# Mutations at the interface of a minibinder with a ribosomal-protein-serine acetyltransferase

The target is a ribosomal-protein-serine acetyltransferase from Bacillota, or possibly one domain of it. The binding site combines hydrophobic side chains on the target's helices with neighbouring strands and loops that carry charged, polar and aromatic residues.

Target sequence: MLKGTNIRIRPLEKEDLDCFYLWLQDQTHLGEFMDMQMVYKEQFFELFNKSIGNPSRFYAIIEDKEGKPLGEINFIRVLGSSTTLEIGLLIAEKSARGKGIGTESLRLFVNYLFKTQNIMRIQYKTRVDNIGMKKIGEKIGFQQEAILKKYEFVQGDYRDFYLMAITRDNWKLDE

The binder is a 63-residue minibinder with three helices, of which helices 1 and 3 make most of the starting contacts.

Starting sequence: NHIINLVFAELDDLLEEYPGTKNGEKAEAVADQLESEKASGTLTAQKAATMYLDLVKEIEASQ

A model of the two together, with the target as the first chain:
Amino acid sequence: MLKGTNIRIRPLEKEDLDCFYLWLQDQTHLGEFMDMQMVYKEQFFELFNKSIGNPSRFYAIIEDKEGKPLGEINFIRVLGSSTTLEIGLLIAEKSARGKGIGTESLRLFVNYLFKTQNIMRIQYKTRVDNIGMKKIGEKIGFQQEAILKKYEFVQGDYRDFYLMAITRDNWKLDE
Amino acid sequence: NHIINLVFAELDDLLEEYPGTKNGEKAEAVADQLESEKASGTLTAQKAATMYLDLVKEIEASQ
């Protein structure tokens, strides 16, 4: 368990899949920049149950101090670069957004990964109009490396994305 | 999308597990189709999950 000032980060357990499924099925939990896409619950459970225990990826729950789930943070190992991880972050609880929880979560997780994984680089992609997520990354030491033009079809259009990255050389541990 | 991202990661693992085999060829065909649909904007999370899970069942049945 990673312990912050306002939050905790713990591994996703099978019991969390109901909550995680509901977050992904409701646009109000996904915020402004991600698509809600429906899947059958059984398909979701089968897919994520197969992924639990795979060392090439990891899913974690972000909780408040009382143990209330606020969101999730994860990594997936990047094919073709065994020393690179890509992070996903979702603050699903609407009342938890805009309160520094995303920044605290990302900092704790990045620090954990660099301390415990033989990796050189951590990256994430975000829509260029997701100003908040870009600023969160910059506070931690992520830098924009690219603009991926018309990278992904999201909410009815092809969207431009930033590629944001931090290398071990630029990583500063300041807990 | 979390589901689509996970499906592609799972497919990458299958490609590394079954290089040069019939099962590797099946995994490659599924990955190519999903990449094409992603590029054309027609890929859904439901389709990605279905194609991956059907592929896994096919591989398991062949063993």

All structures and effects on binding described here are computed, and none is measured. Each design is built from, and compared with, the best one so far, called the working design.

## The target's helical face

Design 1 combines V7I in helix 1 with L53K in helix 3 and is expected to reduce affinity. In the starting binder, Val7 rests against target Leu47, while Leu53 lies along target Gln43 and Glu46. The mutations enlarge the first side chain and put a charge on the second. The mutant cannot be placed reliably on the target, so its contacts offer no explanation.

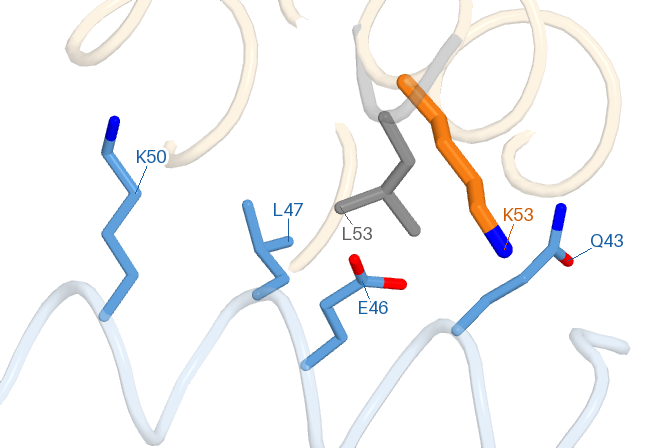
L53K is shown near target Gln43, Glu46, Leu47 and Lys50, with the old side chain in gray, the new one in orange and target residues in blue. Only one of the repeated predictions is pictured each time, with dashes for its possible hydrogen bonds; some don't hold up in repeat predictions, and the text doesn't count them.

Design 2 carries H2I, at the start of helix 1, and is predicted to be helpful. Binder His2 contacts target Phe20, Leu24 and Leu90 and hydrogen-bonds to target Glu72. Isoleucine keeps only the Phe20 contact and adds a hydrogen bond from its backbone to target Gln37, while binder Glu16 leaves target Leu79. A nonpolar side chain may simply suit these largely hydrophobic surroundings better. H2I enters the working design.

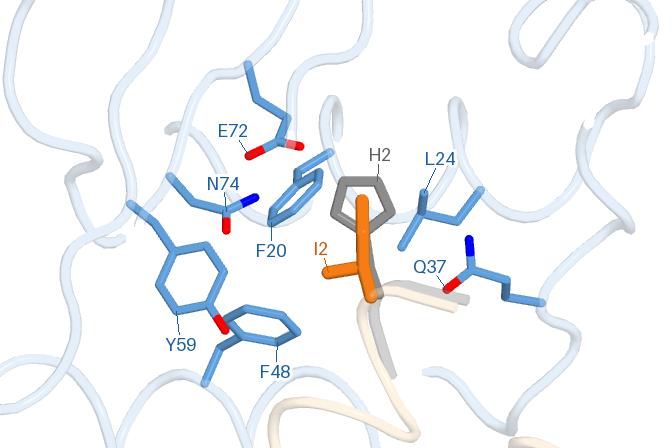
H2I is shown with target Phe20, Leu24, Gln37 and Glu72.

## Helix 1 beside target Arg57

Design 3, with D12E, D13R and L53Q, is expected to reduce affinity sharply. In the working design, Asp12 contacts target Leu79, and Asp13 forms a hydrogen bond with target Asn54 and a salt bridge with target Arg57. No dependable binding geometry emerges for the mutant. Arginine at position 13 would replace an attraction to Arg57 with a repulsion, a plausible cause that cannot be separated from the other two mutations.

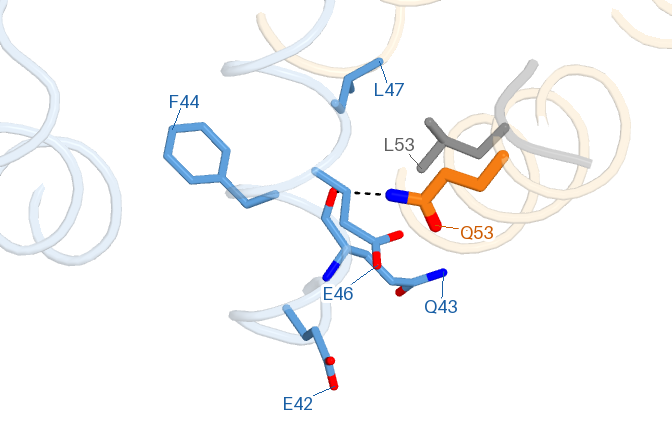
L53Q is shown with target Gln43, Glu46 and Leu47.

Design 4 introduces L6M, G41Q and L53Q, a set predicted to be very harmful. Binder Leu6 sits in a pocket formed by target Leu47, Phe48, Ser51, Arg57 and Tyr59, whereas the binder's loop residue Gly41 only grazes target Phe153 and Tyr158. The mutations lengthen the pocket residue, remove a flexible glycine and make position 53 polar. Any of these could matter, and the modelled complex is too uncertain to distinguish them.

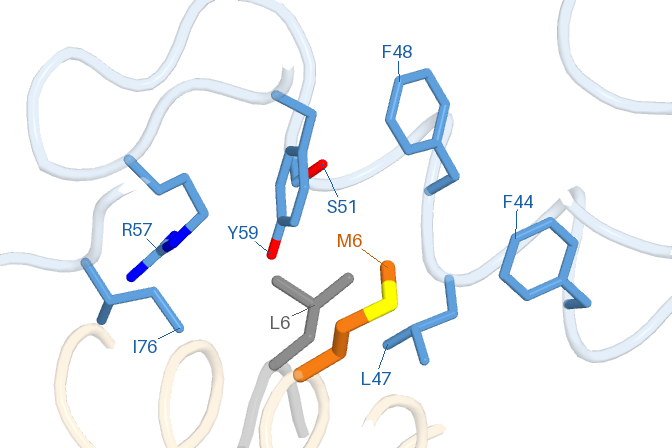
L6M is shown among target Leu47, Phe48, Ser51, Arg57 and Tyr59.

Design 5 makes the single mutation E10R and is expected to hurt greatly. Binder Glu10, one helical turn from Asp13, also forms a salt bridge with target Arg57. With its charge reversed, the binder has no well-defined position on the target. The likely reason is that arginine both removes the salt bridge and brings like charges together.

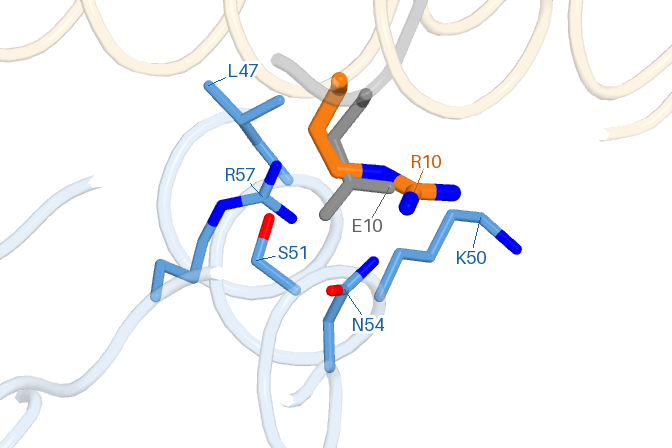
E10R is shown with target Lys50, Ser51, Asn54 and Arg57.

In design 6, L6F is predicted to be harmful. Phenylalanine retains the leucine's contacts with target Leu47, Phe48, Ser51 and Tyr59 but loses Arg57. Elsewhere, binder Ile2, Ile3 and Gln46 lose target Phe20, Phe44 and Val39, respectively, although new contacts appear, including a hydrogen bond from binder Asn1 to the backbone of target Asp35. The ring seems too bulky to fit without disturbing its neighbours, and the working design keeps Leu6.

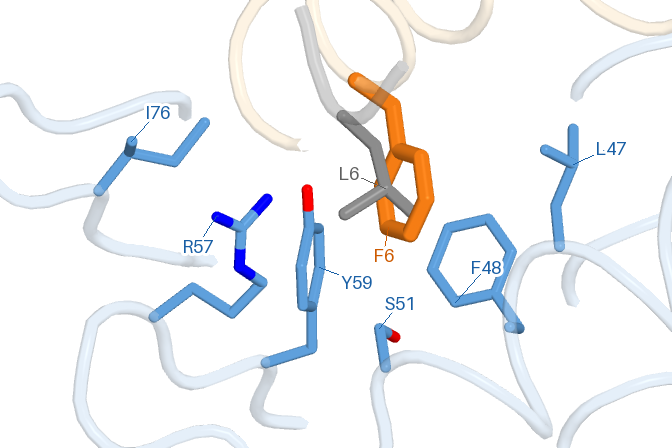
L6F is shown among target Leu47, Phe48, Ser51, Arg57 and Tyr59.

## Around target Gln43, Phe48 and Tyr158

Design 7 pairs I4V with A49L and is expected to enhance affinity. Binder position 4 makes no lasting contact with the target as either residue. In helix 3, Ala49 reaches only target Gln43, whereas leucine also reaches target Val39 and Leu47. Binder Glu10 gains a hydrogen bond to target Ser51 and binder Gln46 gains one to the backbone of target Tyr40, while binder Thr50 loses its bond to target Gln43. Fuller hydrophobic packing by Leu49 is a reasonable explanation, though neither mutation is tested alone. Both are carried forward.

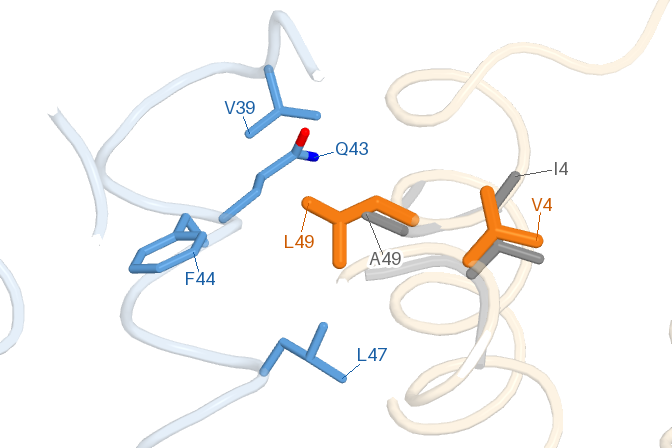
A49L and I4V are shown with target Val39, Gln43, Phe44 and Leu47.

Design 8 places S40A in helix 2 and is predicted to be harmless, with essentially no change in affinity. Binder Ser40 hydrogen-bonds to target Tyr158 through its backbone, and alanine does the same, so the hydroxyl appears dispensable. The working design retains serine.

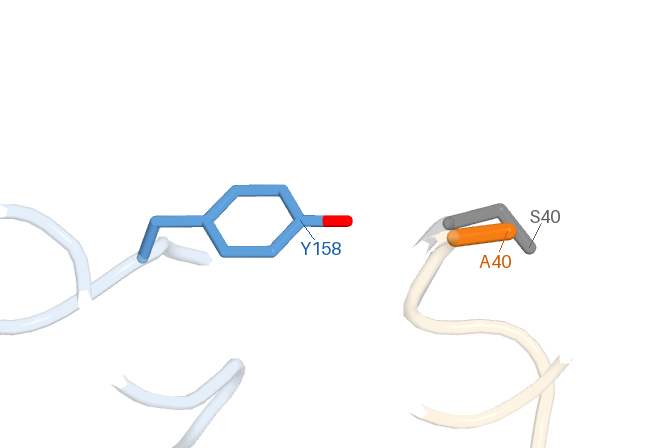
S40A is shown beside target Tyr158.

Design 9 combines L6F with T50R and is expected to hurt. Binder Phe6 keeps target Phe48 and Tyr59 and reaches Phe20, but gives up Leu47, Ser51 and Arg57. Binder Ile2 shifts from target Phe20 to Leu24, and both it and binder Ile3 lose their backbone hydrogen bonds to target Gln37. In helix 3, Thr50 only skims target Gln43, and arginine finds no stable partner.

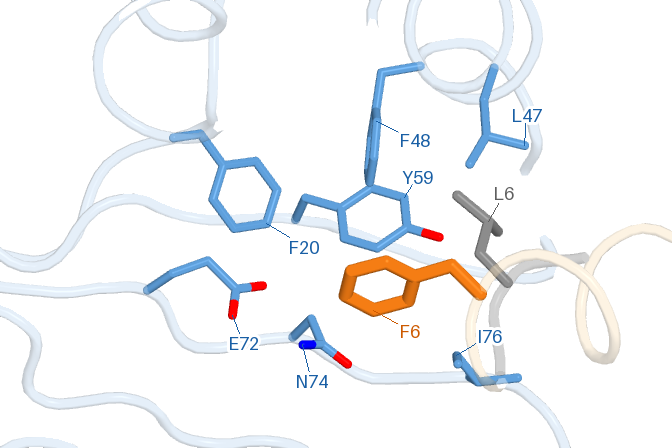
L6F is shown with target Phe20, Leu47, Phe48 and Tyr59.

Design 10 applies L6F alone to the same working design and is expected to reduce affinity. The ring contacts target Phe20, Phe48, Tyr59 and Ile76, again at the expense of Leu47, Ser51 and Arg57. Binder Ile2 and Ile3 change as in design 9, so that rearrangement does not require T50R. In both designs, binder Asn1 gains hydrogen bonds to target Asp35 and Glu152, apparently without making up for the losses.

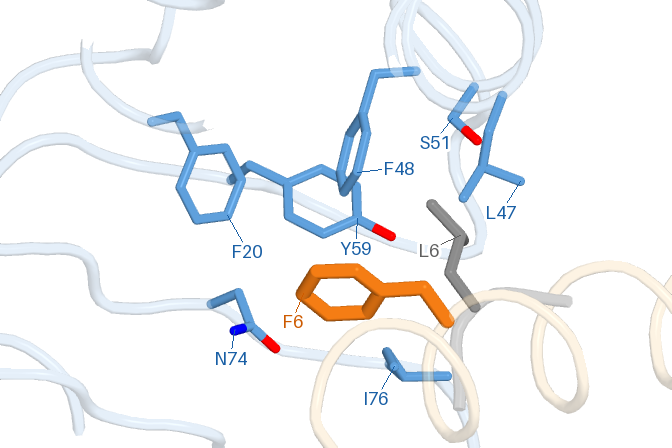
L6F is shown with target Phe20, Phe48, Tyr59 and Ile76.

Design 11, carrying T50L, is predicted to be harmful. Like threonine, leucine makes only glancing contact with target Gln43, so the local contacts do not explain the result. Farther away, binder Ile2 loses its backbone hydrogen bond to target Gln37, and binder Ile3 no longer rests against that residue. Thr50 stays.

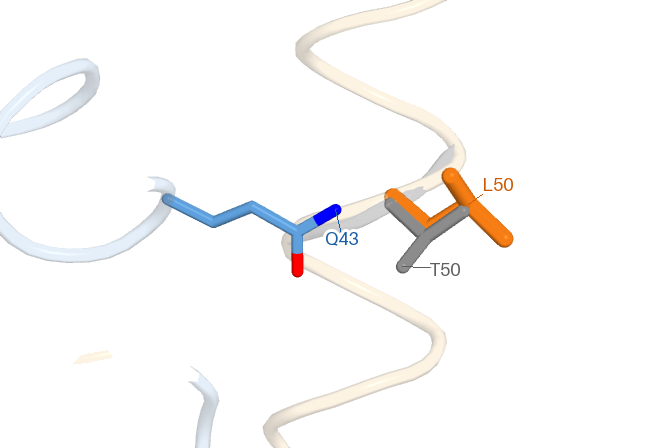
T50L is shown beside target Gln43.

## The middle of helix 1

Design 12 brings together E10F, K38V and S40L and is expected to hurt severely. Phenylalanine at binder position 10 lies against target Leu47, Ser51 and Arg57, but cannot reproduce the glutamate's hydrogen bond to Ser51 or salt bridge with Arg57. In helix 2, position 38 remains marginal, and Leu40 lacks the backbone hydrogen bond to target Tyr158. The start of helix 1 also rearranges. Nonpolar contact seems a poor substitute for the charge pair, although the three mutations are not separated.

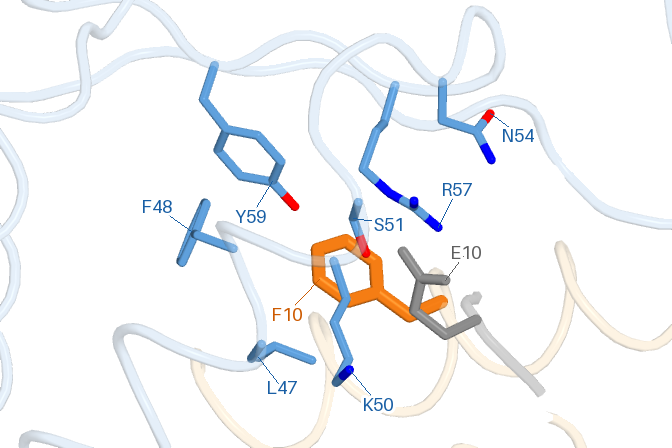
E10F is shown with target Leu47, Ser51 and Arg57.

With A9P and E10G, design 13 is predicted to be strongly harmful. Binder Ala9 contacts target Ile76 and hydrogen-bonds through its backbone to target Arg57, and proline keeps only the Ile76 contact. Glycine at position 10 loses the glutamate's polar interactions and scarcely reaches Arg57. Proline and glycine both tend to destabilize helices, so a weakened helix 1 may add to the cost. The working design is unchanged.

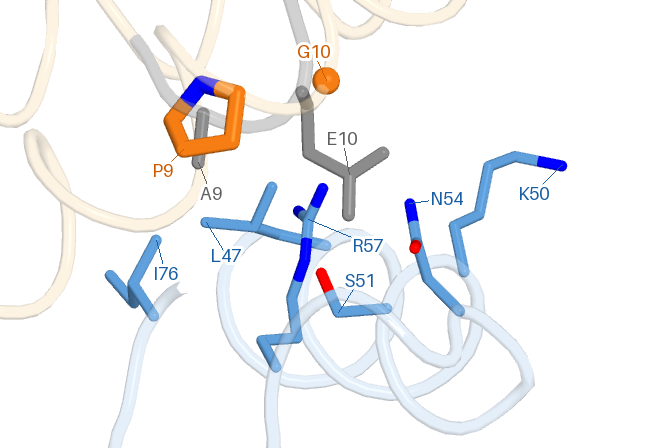
A9P and E10G are shown with target Ser51, Arg57 and Ile76.

## Target Glu86 and the surface around Leu47

Design 14 introduces N5R, L6V and V56S and is expected to enhance affinity greatly. Binder Asn5 hardly reaches target Ile76. The longer arginine lies against it, hydrogen-bonds to target Asn74 and the backbone of target Glu86, and forms a salt bridge with the Glu86 side chain. Binder Val6 keeps target Leu47, Phe48 and Tyr59 while releasing Ser51 and Arg57. In helix 3, Ser56 replaces nonpolar contact with target Lys50 by a hydrogen bond.

Elsewhere, binder Lys57 gains a salt bridge with target Glu46, and backbone hydrogen bonding to target Gln37 passes from binder Ile2 and Ile3 to Ala45. The arginine's network is the most conspicuous change, but the predicted gain belongs to the three mutations together. All three join the working design.

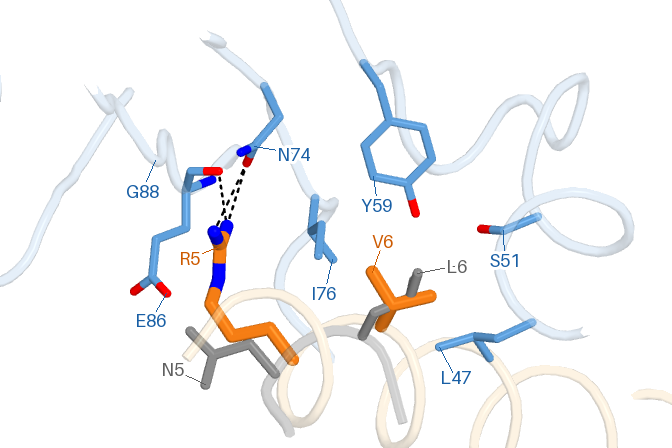
L6V and N5R are shown with target Leu47, Tyr59, Asn74, Ile76 and Glu86.

Design 15 couples I3V with the reversion V6L and is expected to reduce affinity. Binder Ile3 spans target Leu24, Val39 and Phe44, whereas the shorter valine reaches only Phe44. Leucine at position 6 recovers target Ser51 and Arg57 but loses Tyr59. Thinner packing at position 3, a poorer fit at position 6, or both could be responsible. Neither mutation is kept.

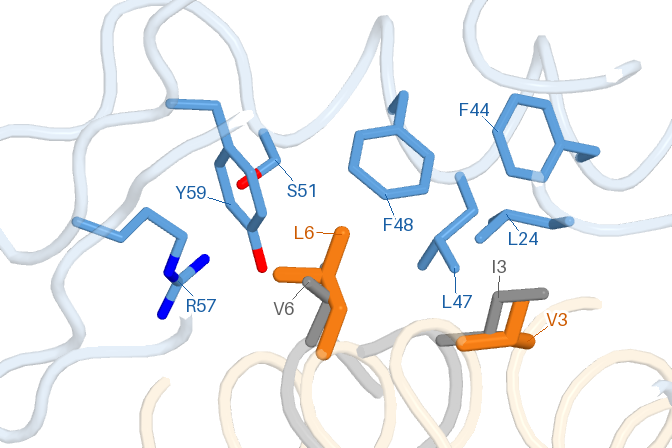
V6L and I3V are shown with target Leu24, Phe44, Leu47, Phe48 and Tyr59.

Design 16 contains D12E, L49R and L53I and is predicted to be very harmful. In the working design, Asp12 contacts target Leu79, Leu49 sits among target Val39, Gln43 and Leu47, and Leu53 meets target Gln43 and Glu46. The mutant's placement is too uncertain to assign new contacts. A charge in the largely nonpolar setting of position 49 is a plausible cause, but the two conservative mutations may also contribute.

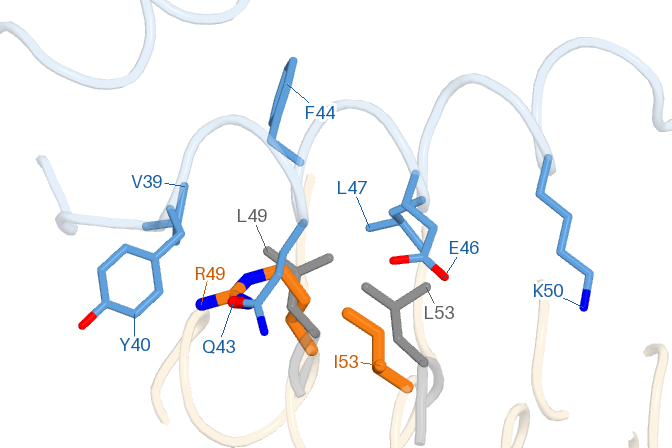
L49R and L53I are shown with target Val39, Gln43, Glu46 and Leu47.

## The whole interface

The best design overall is design 14, which carries H2I, I4V, N5R, L6V, A49L and V56S. Its predicted binding is far better than that of the starting sequence, and its interface is modelled with confidence.

Final sequence: NIIVRVVFAELDDLLEEYPGTKNGEKAEAVADQLESEKASGTLTAQKALTMYLDLSKEIEASQ

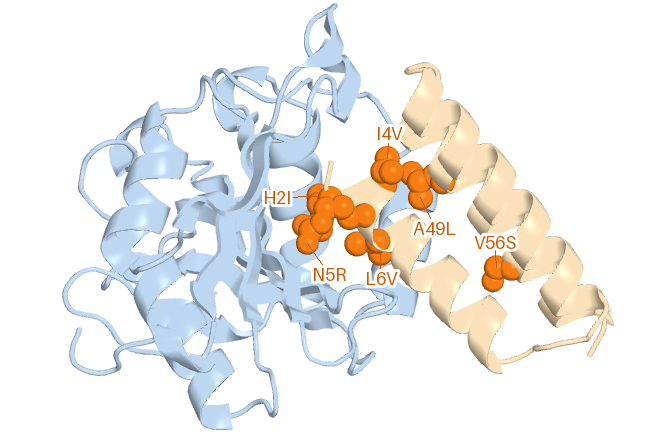
The final complex is shown with the target in pale blue, the binder in pale orange and the side chains that differ from the start as orange spheres.

The predictions favor aliphatic side chains along binder helix 1: Ile2 against target Phe20 and Leu24, Ile3 against target Leu24, Val39 and Phe44, and Val6 and Val7 around target Leu47. Complementary charges flank this strip, with binder Arg5 facing target Glu86, and binder Glu10 and Asp13 facing target Arg57. On helix 3, the favored design has leucines at positions 49 and 53, Ser56 and Glu60 paired with target Lys50, and Lys57 paired with target Glu46. Binder position 40 interacts through its backbone and accepts serine or alanine.

Single mutations argue against phenylalanine at binder position 6, arginine at 10 and leucine at 50. Less directly, because the evidence comes from combinations, the predictions also disfavor other losses of the acidic side chains at 10 and 13, proline and glycine within helix 1, a shorter side chain at 3, a positive charge at 49 and replacement of Leu53.